Target, a PapB/FocB family fimbrial expression transcriptional regulator from Edwardsiella: MNENRLSDRKHIDRFLYPGKVPIEHFEMLVELSGIRSKRVIMALERYLVGGEKRKTLCETNAVSLSYFSVKLKQLHNCSVLVMKLCPYYDFSLAKNKNDK

Starting nanobody, numbered sequentially along its chain: QVQLVESGGGLVQAGGSLRLSCAASRSLDDFLLIGWYRQAPGKQRELVADINSVGFTVYADSVKGRFTIARDNAKNTAYLQMNSLKPEDTAVYYCNAVLDGPSGDQLWGQGTQVTVSS

Backbone model:
Amino acid sequence: MNENRLSDRKHIDRFLYPGKVPIEHFEMLVELSGIRSKRVIMALERYLVGGEKRKTLCETNAVSLSYFSVKLKQLHNCSVLVMKLCPYYDFSLAKNKNDK
Amino acid sequence: QVQLVESGGGLVQAGGSLRLSCAASRSLDDFLLIGWYRQAPGKQRELVADINSVGFTVYADSVKGRFTIARDNAKNTAYLQMNSLKPEDTAVYYCNAVLDGPSGDQLWGQGTQVTVSS
Repeated sequence: MNENRLSDRKHIDRFLYPGKVPIEHFEMLVELSGIRSKRVIMALERYLVGGEKRKTLCETNAVSLSYFSVKLKQLHNCSVLVMKLCPYYDFSLAKNKNDK
Repeated sequence: QVQLVESGGGLVQAGGSLRLSCAASRSLDDFLLIGWYRQAPGKQRELVADINSVGFTVYADSVKGRFTIARDNAKNTAYLQMNSLKPEDTAVYYCNAVLDGPSGDQLWGQGTQVTVSS
């Protein structure tokens, strides 16, 4: 068993894994979160959608790592809350054919 | 070279508590994840607790409510507070960290023995 693989450990970042978040998913989370700064939104996209390292993209976009982390936490909070809300919705209307 | 050093293991009676420490040789801000795995003799290594760069935590179902993971960036150290220990918690506990970035490079500590007697 390969317990060292990142994919085997991704349950903590399951919905917001760096480089694996579809652009449409990211955009909806930004909308829910109320984040408005275009600079930090670009940095978050490059991280979650593009898979760049946090320190590199923060330097490139002139966003402090601490400010970036606060906003990343906002997106994670939104994602967790959406998952907690799921039992209250009828998923037969929102099937995702890409999920297997 | 990045290193993880565990401490705080030992022998404890059932119902007791231990606090494990994982000291990193570099800033915890360099990690996407830092956490704890455990392995009992003859069993597969299993995740115990994880914490990500923004403070979200995950716990194995068997330890929820009893174990608490925390990080102290000033000391470059992650902690696992283990309360209400059971003989089933007996294992070698390993610190694990995932470096930030898409490659997912992982680091393991040497392990620390936790033994819970009834």

All structures and binding effects described here are inferred by computation, not observed in experiments.

## Design 1

What happens when the starting nanobody receives G35V in CDR1, S53T in CDR2 and D100E in CDR3?

Prediction: Predicted affinity falls, and the starting nanobody remains the parent sequence. Originally, binder G35 has no stable contact, S53 hydrogen-bonds to target R54, and D100 both salt-bridges to R54 and hydrogen-bonds to target Y47. A longer glutamate may misplace that charge, but the variant has no reliable pose to check.

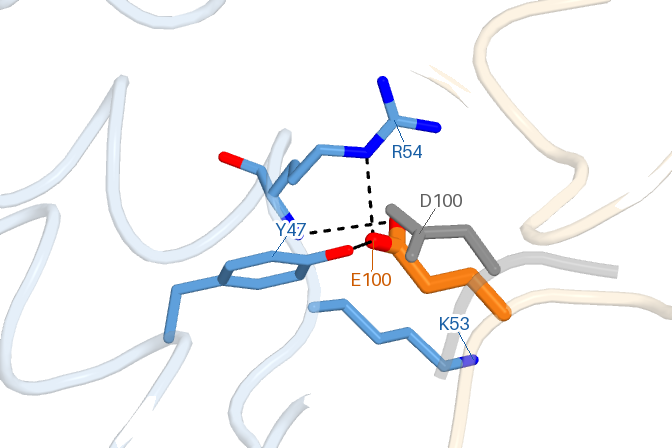
Binder mutation D100E beside target Y47, K53 and R54, with the old side chain gray, the new one orange and target residues blue. Only one of the repeated predictions is pictured each time, with dashes for its possible hydrogen bonds; only those that persist from model to model count as bonds in the text.

## Design 2

How does the nanobody respond to F56I in CDR2 with D100S and G101E in CDR3?

Prediction: It is a much poorer predicted binder, so the parent sequence stays. Binder F56 normally rests against target helix residues H76, N77 and V80, while G101 grazes target K53. Serine at 100 cannot form the salt bridge to target R54, a plausible cost, though the new pose is too uncertain to assign blame.

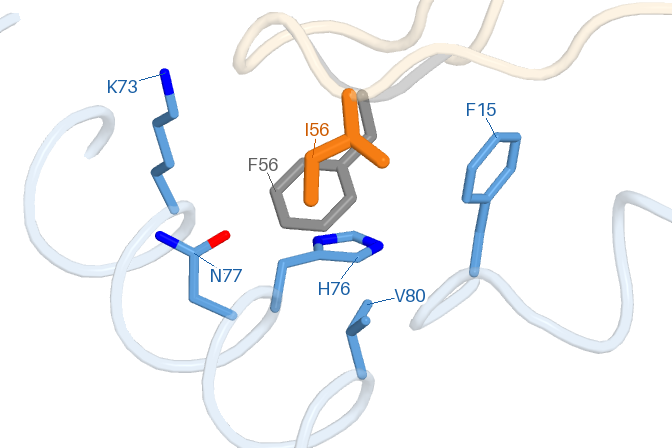
Binder mutation F56I near target F15, K73, H76, N77 and V80.

## Design 3

What is the effect of N52H and V58I in CDR2 together with D105R in CDR3?

Prediction: The combination is predicted to boost binding and becomes the parent sequence. Binder N52 only brushes target H76, whereas H52 packs against target F15, perhaps because its ring offers a broader face. Binder I58 keeps valine's contact with target H11, and position 105 has no steady partner before or after. Binder G104 gains a backbone hydrogen bond to target Y17, while packing on target I12, V80 and N4 is lost.

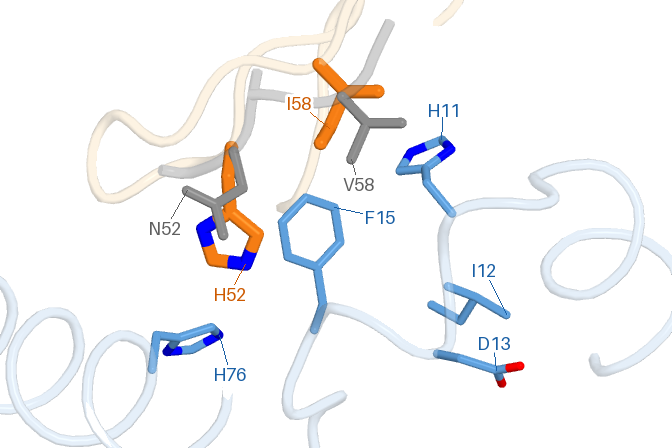
Binder mutations V58I and N52H among target H11, I12, D13, F15 and H76.

## Design 4

Where do S27V in CDR1, F56E in CDR2 and G104L in CDR3 leave the nanobody?

Prediction: The variant underperforms in silico and is set aside. Binder L104 trades glycine's backbone bond to target Y17 for packing on L6, Y17 and P18. However, binder E56 keeps only target F15, giving up phenylalanine's contacts with K73, H76 and N77. A charged group may cover that helix face poorly. Binder position 27 skims target K55 either way.

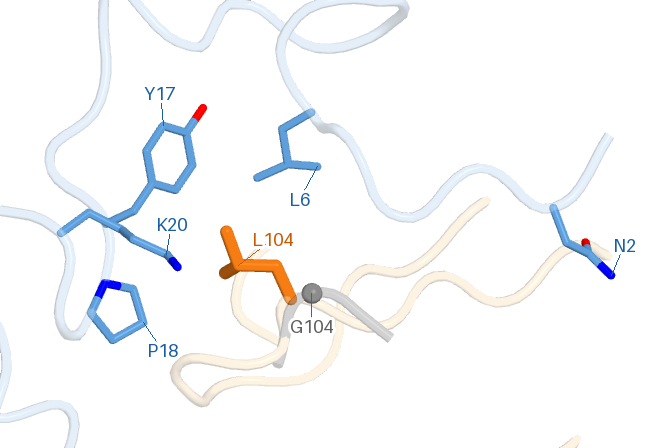
Binder mutation G104L near target N2, L6, Y17, P18 and K20.

## Design 5

What if G104L in CDR3 comes with D29E in CDR1 and S53L in CDR2?

Prediction: Predicted affinity is essentially unchanged, and the parent sequence is retained. Binder L53 turns a glancing contact with target R54 into packing, and L104 lies against target Y17, P18 and K20. Binder E29 keeps the backbone bond to R54 but loses aspartate's contact with target L65. Binder F31 also releases R54, and L33 and V98 leave target R9, so gains and losses may cancel.

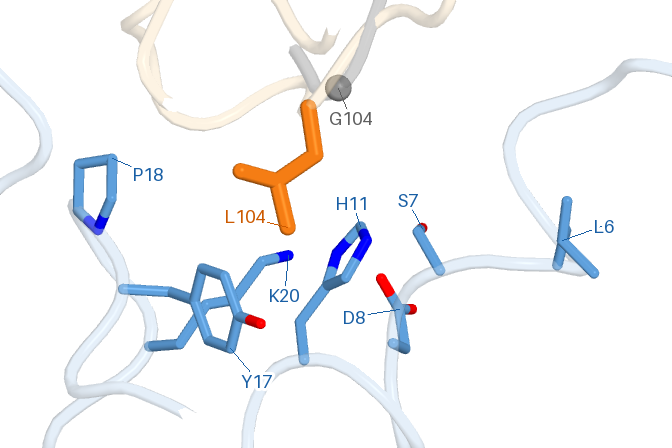
Binder mutation G104L near target L6, H11, Y17, P18 and K20.

## Design 6

How do S53L and F56L in CDR2 fare alongside G104L in CDR3?

Prediction: This is a better predicted binder, and all three mutations enter the parent sequence. In a shifted pose, binder L53 packs on target R54, which serine only grazed, and L104 replaces glycine's backbone bond with packing on target L6, Y17, P18 and K20. Binder L56 keeps target K73 and H76 but releases F15 and N77. Design 5 shares the other two leucines, so the difference lies in adding F56L, keeping D29, or both.

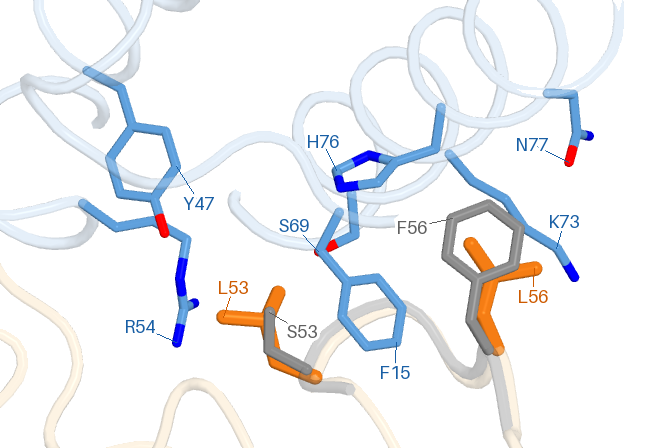
Binder mutations F56L and S53L near target F15, R54, K73, H76 and N77.

## Design 7

What follows from N96D, D100L and G101H, all in CDR3?

Prediction: Predicted affinity falls sharply, leaving design 6 as the parent sequence. There, binder N96 hydrogen-bonds to target R9, G101 brushes target P18, and D100 engages target Y47 and R54. Leucine can supply neither aspartate's hydrogen bond nor its salt bridge. That may explain the drop, although no dependable pose emerges.

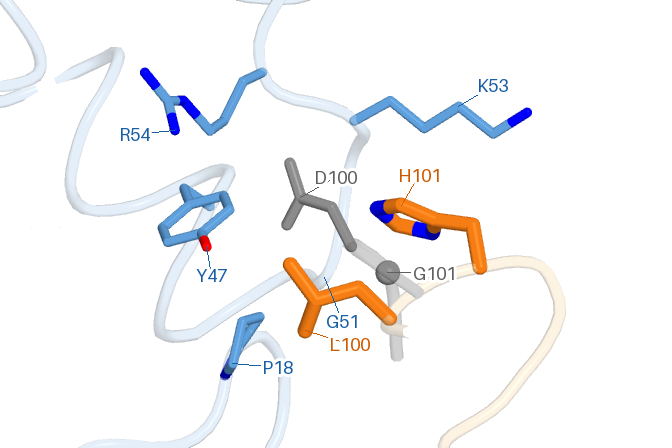
Binder mutations D100L and G101H beside target P18, Y47, G51, K53 and R54.

## Design 8

What do L56R in CDR2 and V98I and Q106T in CDR3 do?

Prediction: They are predicted to diminish binding greatly and are dropped. In the parent sequence, binder L56 packs on target K73 and H76, V98 on target R9, and Q106 hydrogen-bonds to the backbone of target R5. Arginine would bring positive charge near K73, and threonine has less reach than glutamine. With the pose unresolved, both explanations are tentative.

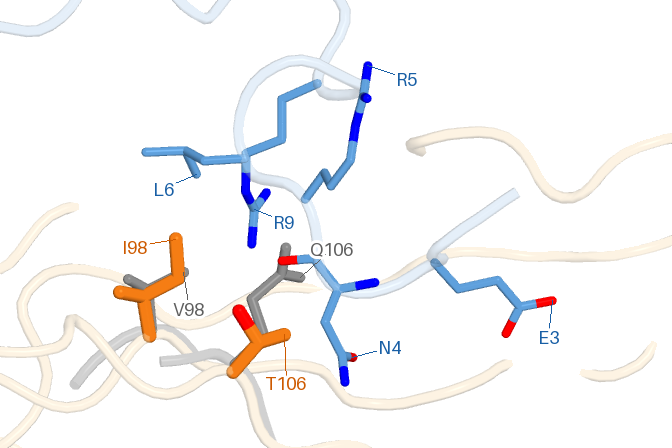
Binder mutations Q106T and V98I, overlaid on the parent sequence's pose, near target N4, R5, L6 and R9.

## Design 9

How does V54W in CDR2 perform with N96W and Q106G in CDR3?

Prediction: The design badly underperforms in silico, and the parent sequence stands. Binder V54 sits against target S69, L72 and K73; the bulkier tryptophan leaves S69 and reaches H76. Binder W96 loses the hydrogen bond to target R9, as does framework Y37. Binder G106 abandons glutamine's contacts with target N4 and R5, which may loosen the hold on the target's N-terminal loop.

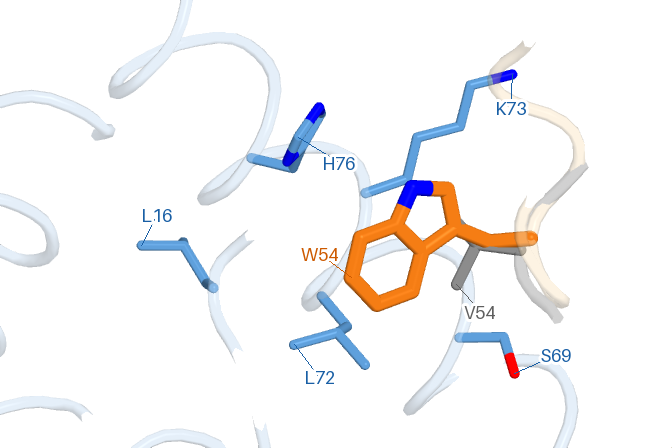
Binder mutation V54W among target L16, S69, L72, K73 and H76.

## Design 10

What comes of the aromatic mutations L56Y and I58W in CDR2 and N96F in CDR3?

Prediction: The result is a poorer predicted binder and is not kept. Binder Y56 preserves leucine's packing and adds a hydrogen bond to target N77. Binder W58 keeps target R14 but loses isoleucine's contact with F15, and F96 gives up target R9 without finding another partner. Binder L32 also leaves target P18. The larger rings may fit less well overall, despite new bonds elsewhere to target D8 and H11.

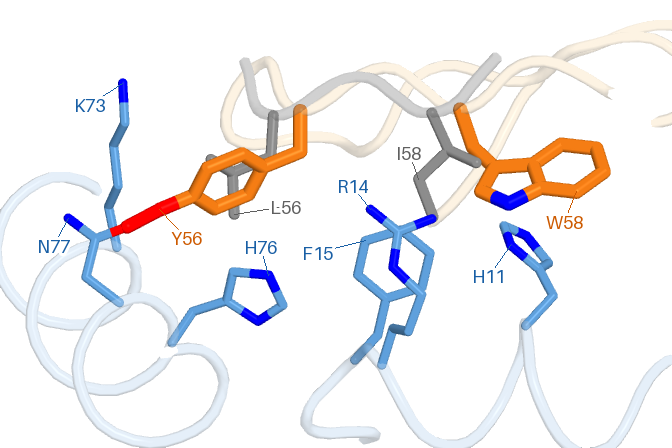
Binder mutations L56Y and I58W near target H11, R14, F15, K73, H76 and N77.

## Design 11

How is the nanobody affected by D29S and L33I in CDR1 plus N96E in CDR3?

Prediction: These mutations are predicted to diminish binding, so the parent sequence is unchanged. Binder S29 keeps the backbone bond to target R54, I33 adds target Y17 to its contacts with R9 and F15, and E96 turns a hydrogen bond with R9 into a salt bridge. Framework Y37 loses R9, but the contacts do not clearly explain the decline.

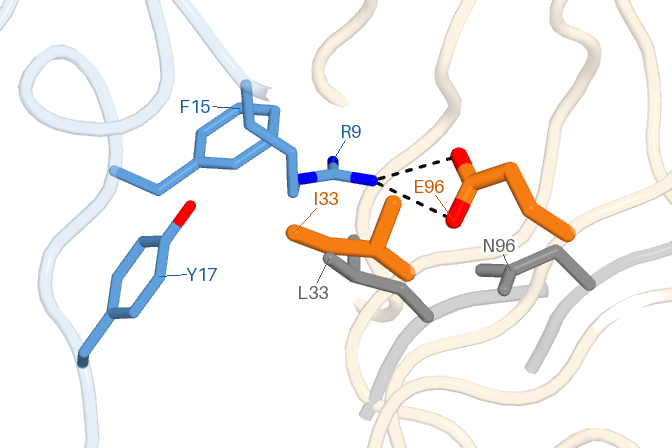
Binder mutations L33I and N96E beside target R9, F15 and Y17.

## Design 12

What results from L53V and L56I in CDR2 with G101L in CDR3?

Prediction: Predicted affinity falls steeply, and the mutations are discarded. Binder V53 still packs on target R54, and I56 on target K73 and H76. Binder L101 contacts target P18, Y47, G51 and E52, where glycine only grazed P18. The pose shifts, and binder P102 moves from target G51 to K53. Leucine may wedge the loop out of place, or the β-branched CDR2 residues may fit less well.

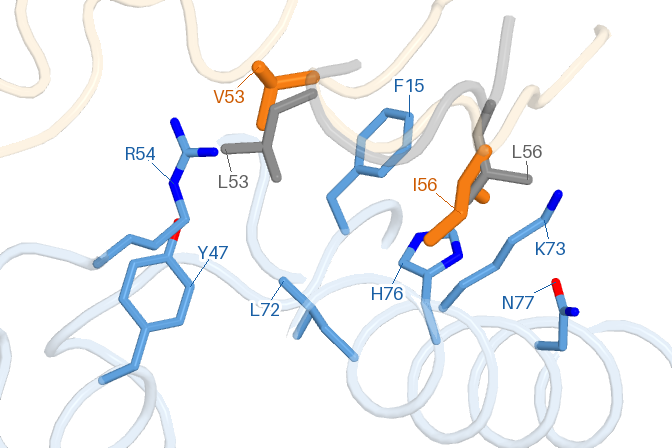
Binder mutations L56I and L53V near target F15, R54, K73 and H76.

## Design 13

What do N96R and G101T, both in CDR3, bring?

Prediction: The pair outperforms in silico and is carried forward as the parent sequence. Binder R96 gives up the hydrogen bond to target R9 and only grazes H11, while T101 adds a light touch on target K53. Binder L33 and Y37 also leave R9, but L47 packs on H11 and D50 hydrogen-bonds to it. The benefit may be indirect, though design 10 makes similar H11 contacts without improving, so the cause remains unclear.

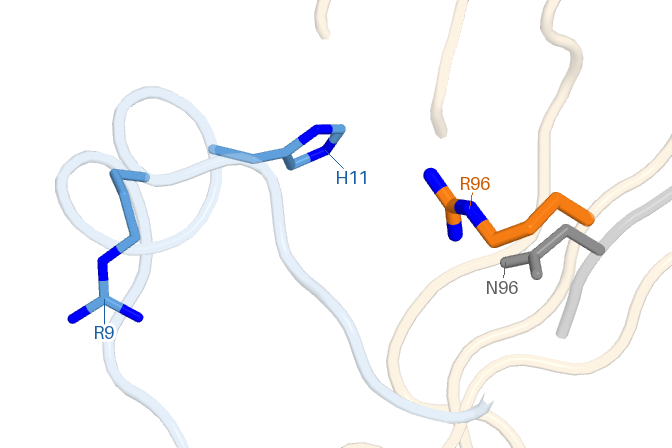
Binder mutation N96R near target R9 and H11.

## Design 14

How does CDR2 respond to H52I, L53H and V54D?

Prediction: A far poorer predicted binder results, and design 13 remains the parent sequence. There, binder H52 packs on target F15 and hydrogen-bonds to H76, L53 lies on target R54, and V54 meets target S69, L72 and K73. Isoleucine cannot make histidine's side-chain bond, and aspartate would put charge against nonpolar L72. Either could matter, but the variant lacks a trustworthy pose.

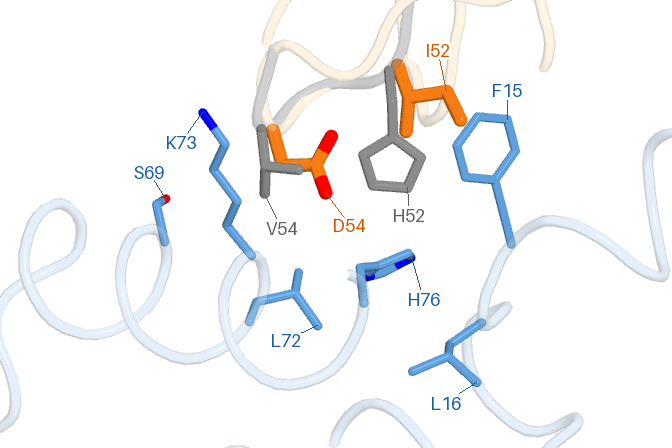
Binder mutations V54D and H52I, overlaid on the parent sequence's pose, near target F15, S69, L72, K73 and H76.

## Design 15

What happens with D29E in CDR1 and L104V in CDR3?

Prediction: The pair is predicted to diminish binding markedly and is not adopted. Binder E29 retains the backbone bond to target R54. Binder L104 packs on target L6, Y17 and P18 and pairs its backbone with L6, whereas V104 contacts only Y17 and K20. Since D29E also appears in the neutral design 5, the shorter valine is the likelier cause.

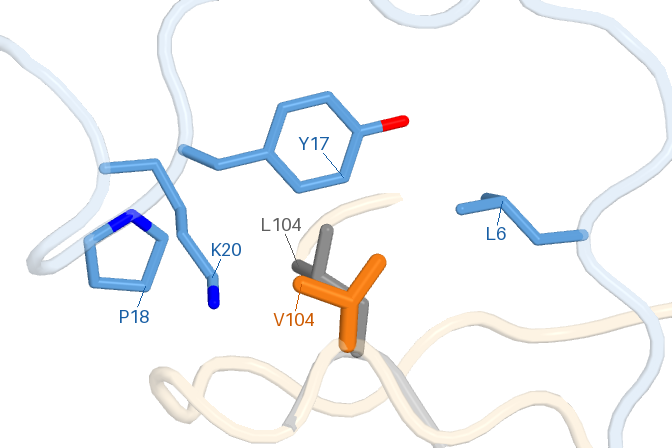
Binder mutation L104V beside target L6, Y17, P18 and K20.

## Design 16

How does CDR3 fare with S103Q, L104P and Q106A?

Prediction: This variant underperforms in silico by a wide margin, so the parent sequence holds. Binder P104, which has no backbone NH to donate, keeps only target Y17. Binder A106 loses glutamine's backbone pairing with target N4 and its contacts with R5 and L6, and Q103 loses serine's faint touch on R5. Detachment from the target's N-terminal loop probably explains the loss.

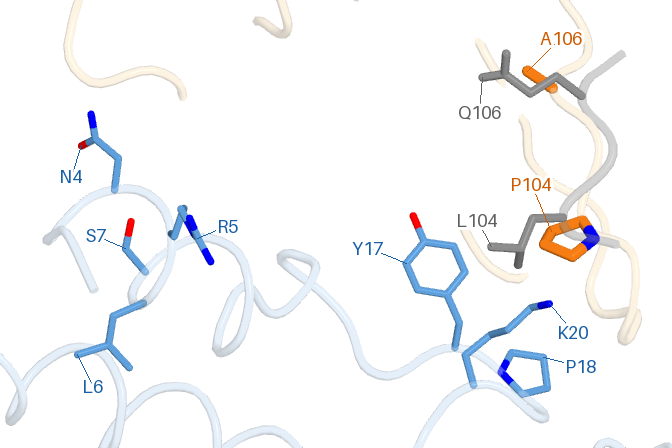
Binder mutations L104P and Q106A near target N4, R5, L6, Y17 and P18.

## Design 17

What is the effect of H52Y and L56N in CDR2?

Prediction: Predicted affinity falls substantially, and the parent sequence is kept. Binder H52 and L56 both normally contact target F15 and H76, with L56 also reaching K73. Tyrosine may be too large and asparagine too polar for this shared patch, but no credible pose is available to confirm either.

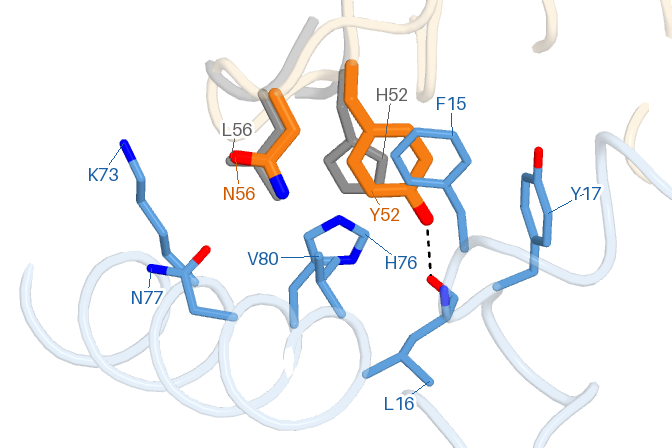
Binder mutations L56N and H52Y near target F15, K73, H76 and N77.

## What this target wants

Design 13 is the best overall, a far better predicted binder than the starting nanobody, with a confidently modelled interface. It carries N52H, S53L, F56L, V58I, N96R, G101T, G104L and D105R.

Final sequence: QVQLVESGGGLVQAGGSLRLSCAASRSLDDFLLIGWYRQAPGKQRELVADIHLVGLTIYADSVKGRFTIARDNAKNTAYLQMNSLKPEDTAVYYCRAVLDTPSLRQLWGQGTQVTVSS

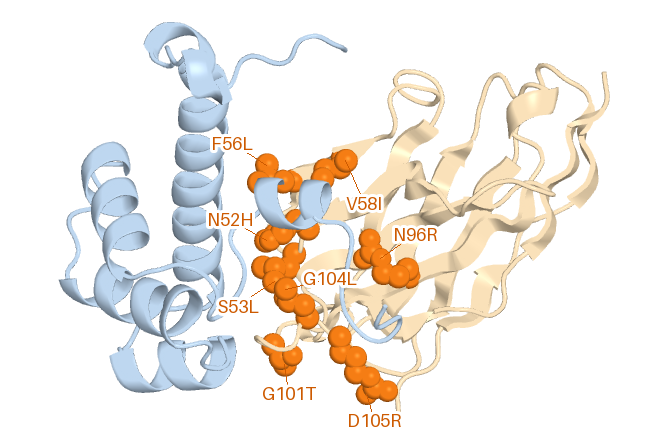
The whole final complex, with the target pale blue, the binder pale orange and side chains that differ from the start as orange spheres.

Because mutations come in groups, individual preferences are inferences. In CDR2, the predictions favor histidine at 52 to pack on target F15 and bond to H76, and leucine at 53 against target R54. They also favor medium-sized aliphatic side chains along the target's helices and F15: binder V54 by L72, L56 by K73 and H76, and I58 by R14.

In CDR3, the predictions favor aspartate at 100 for target Y47 and R54, leucine at 104 for target L6, Y17 and P18, and glutamine at 106 along target N4 to L6. They prefer a small residue at 101 and, paired with T101, arginine at 96; a bond from there to target R9 appears dispensable.

The predictions disfavor designs that replace binder D100 or Q106, shorten L104, put charged or small polar residues at 56, or add bulk at 54, 58 or 101. Extra contacts alone do not reliably raise predicted affinity.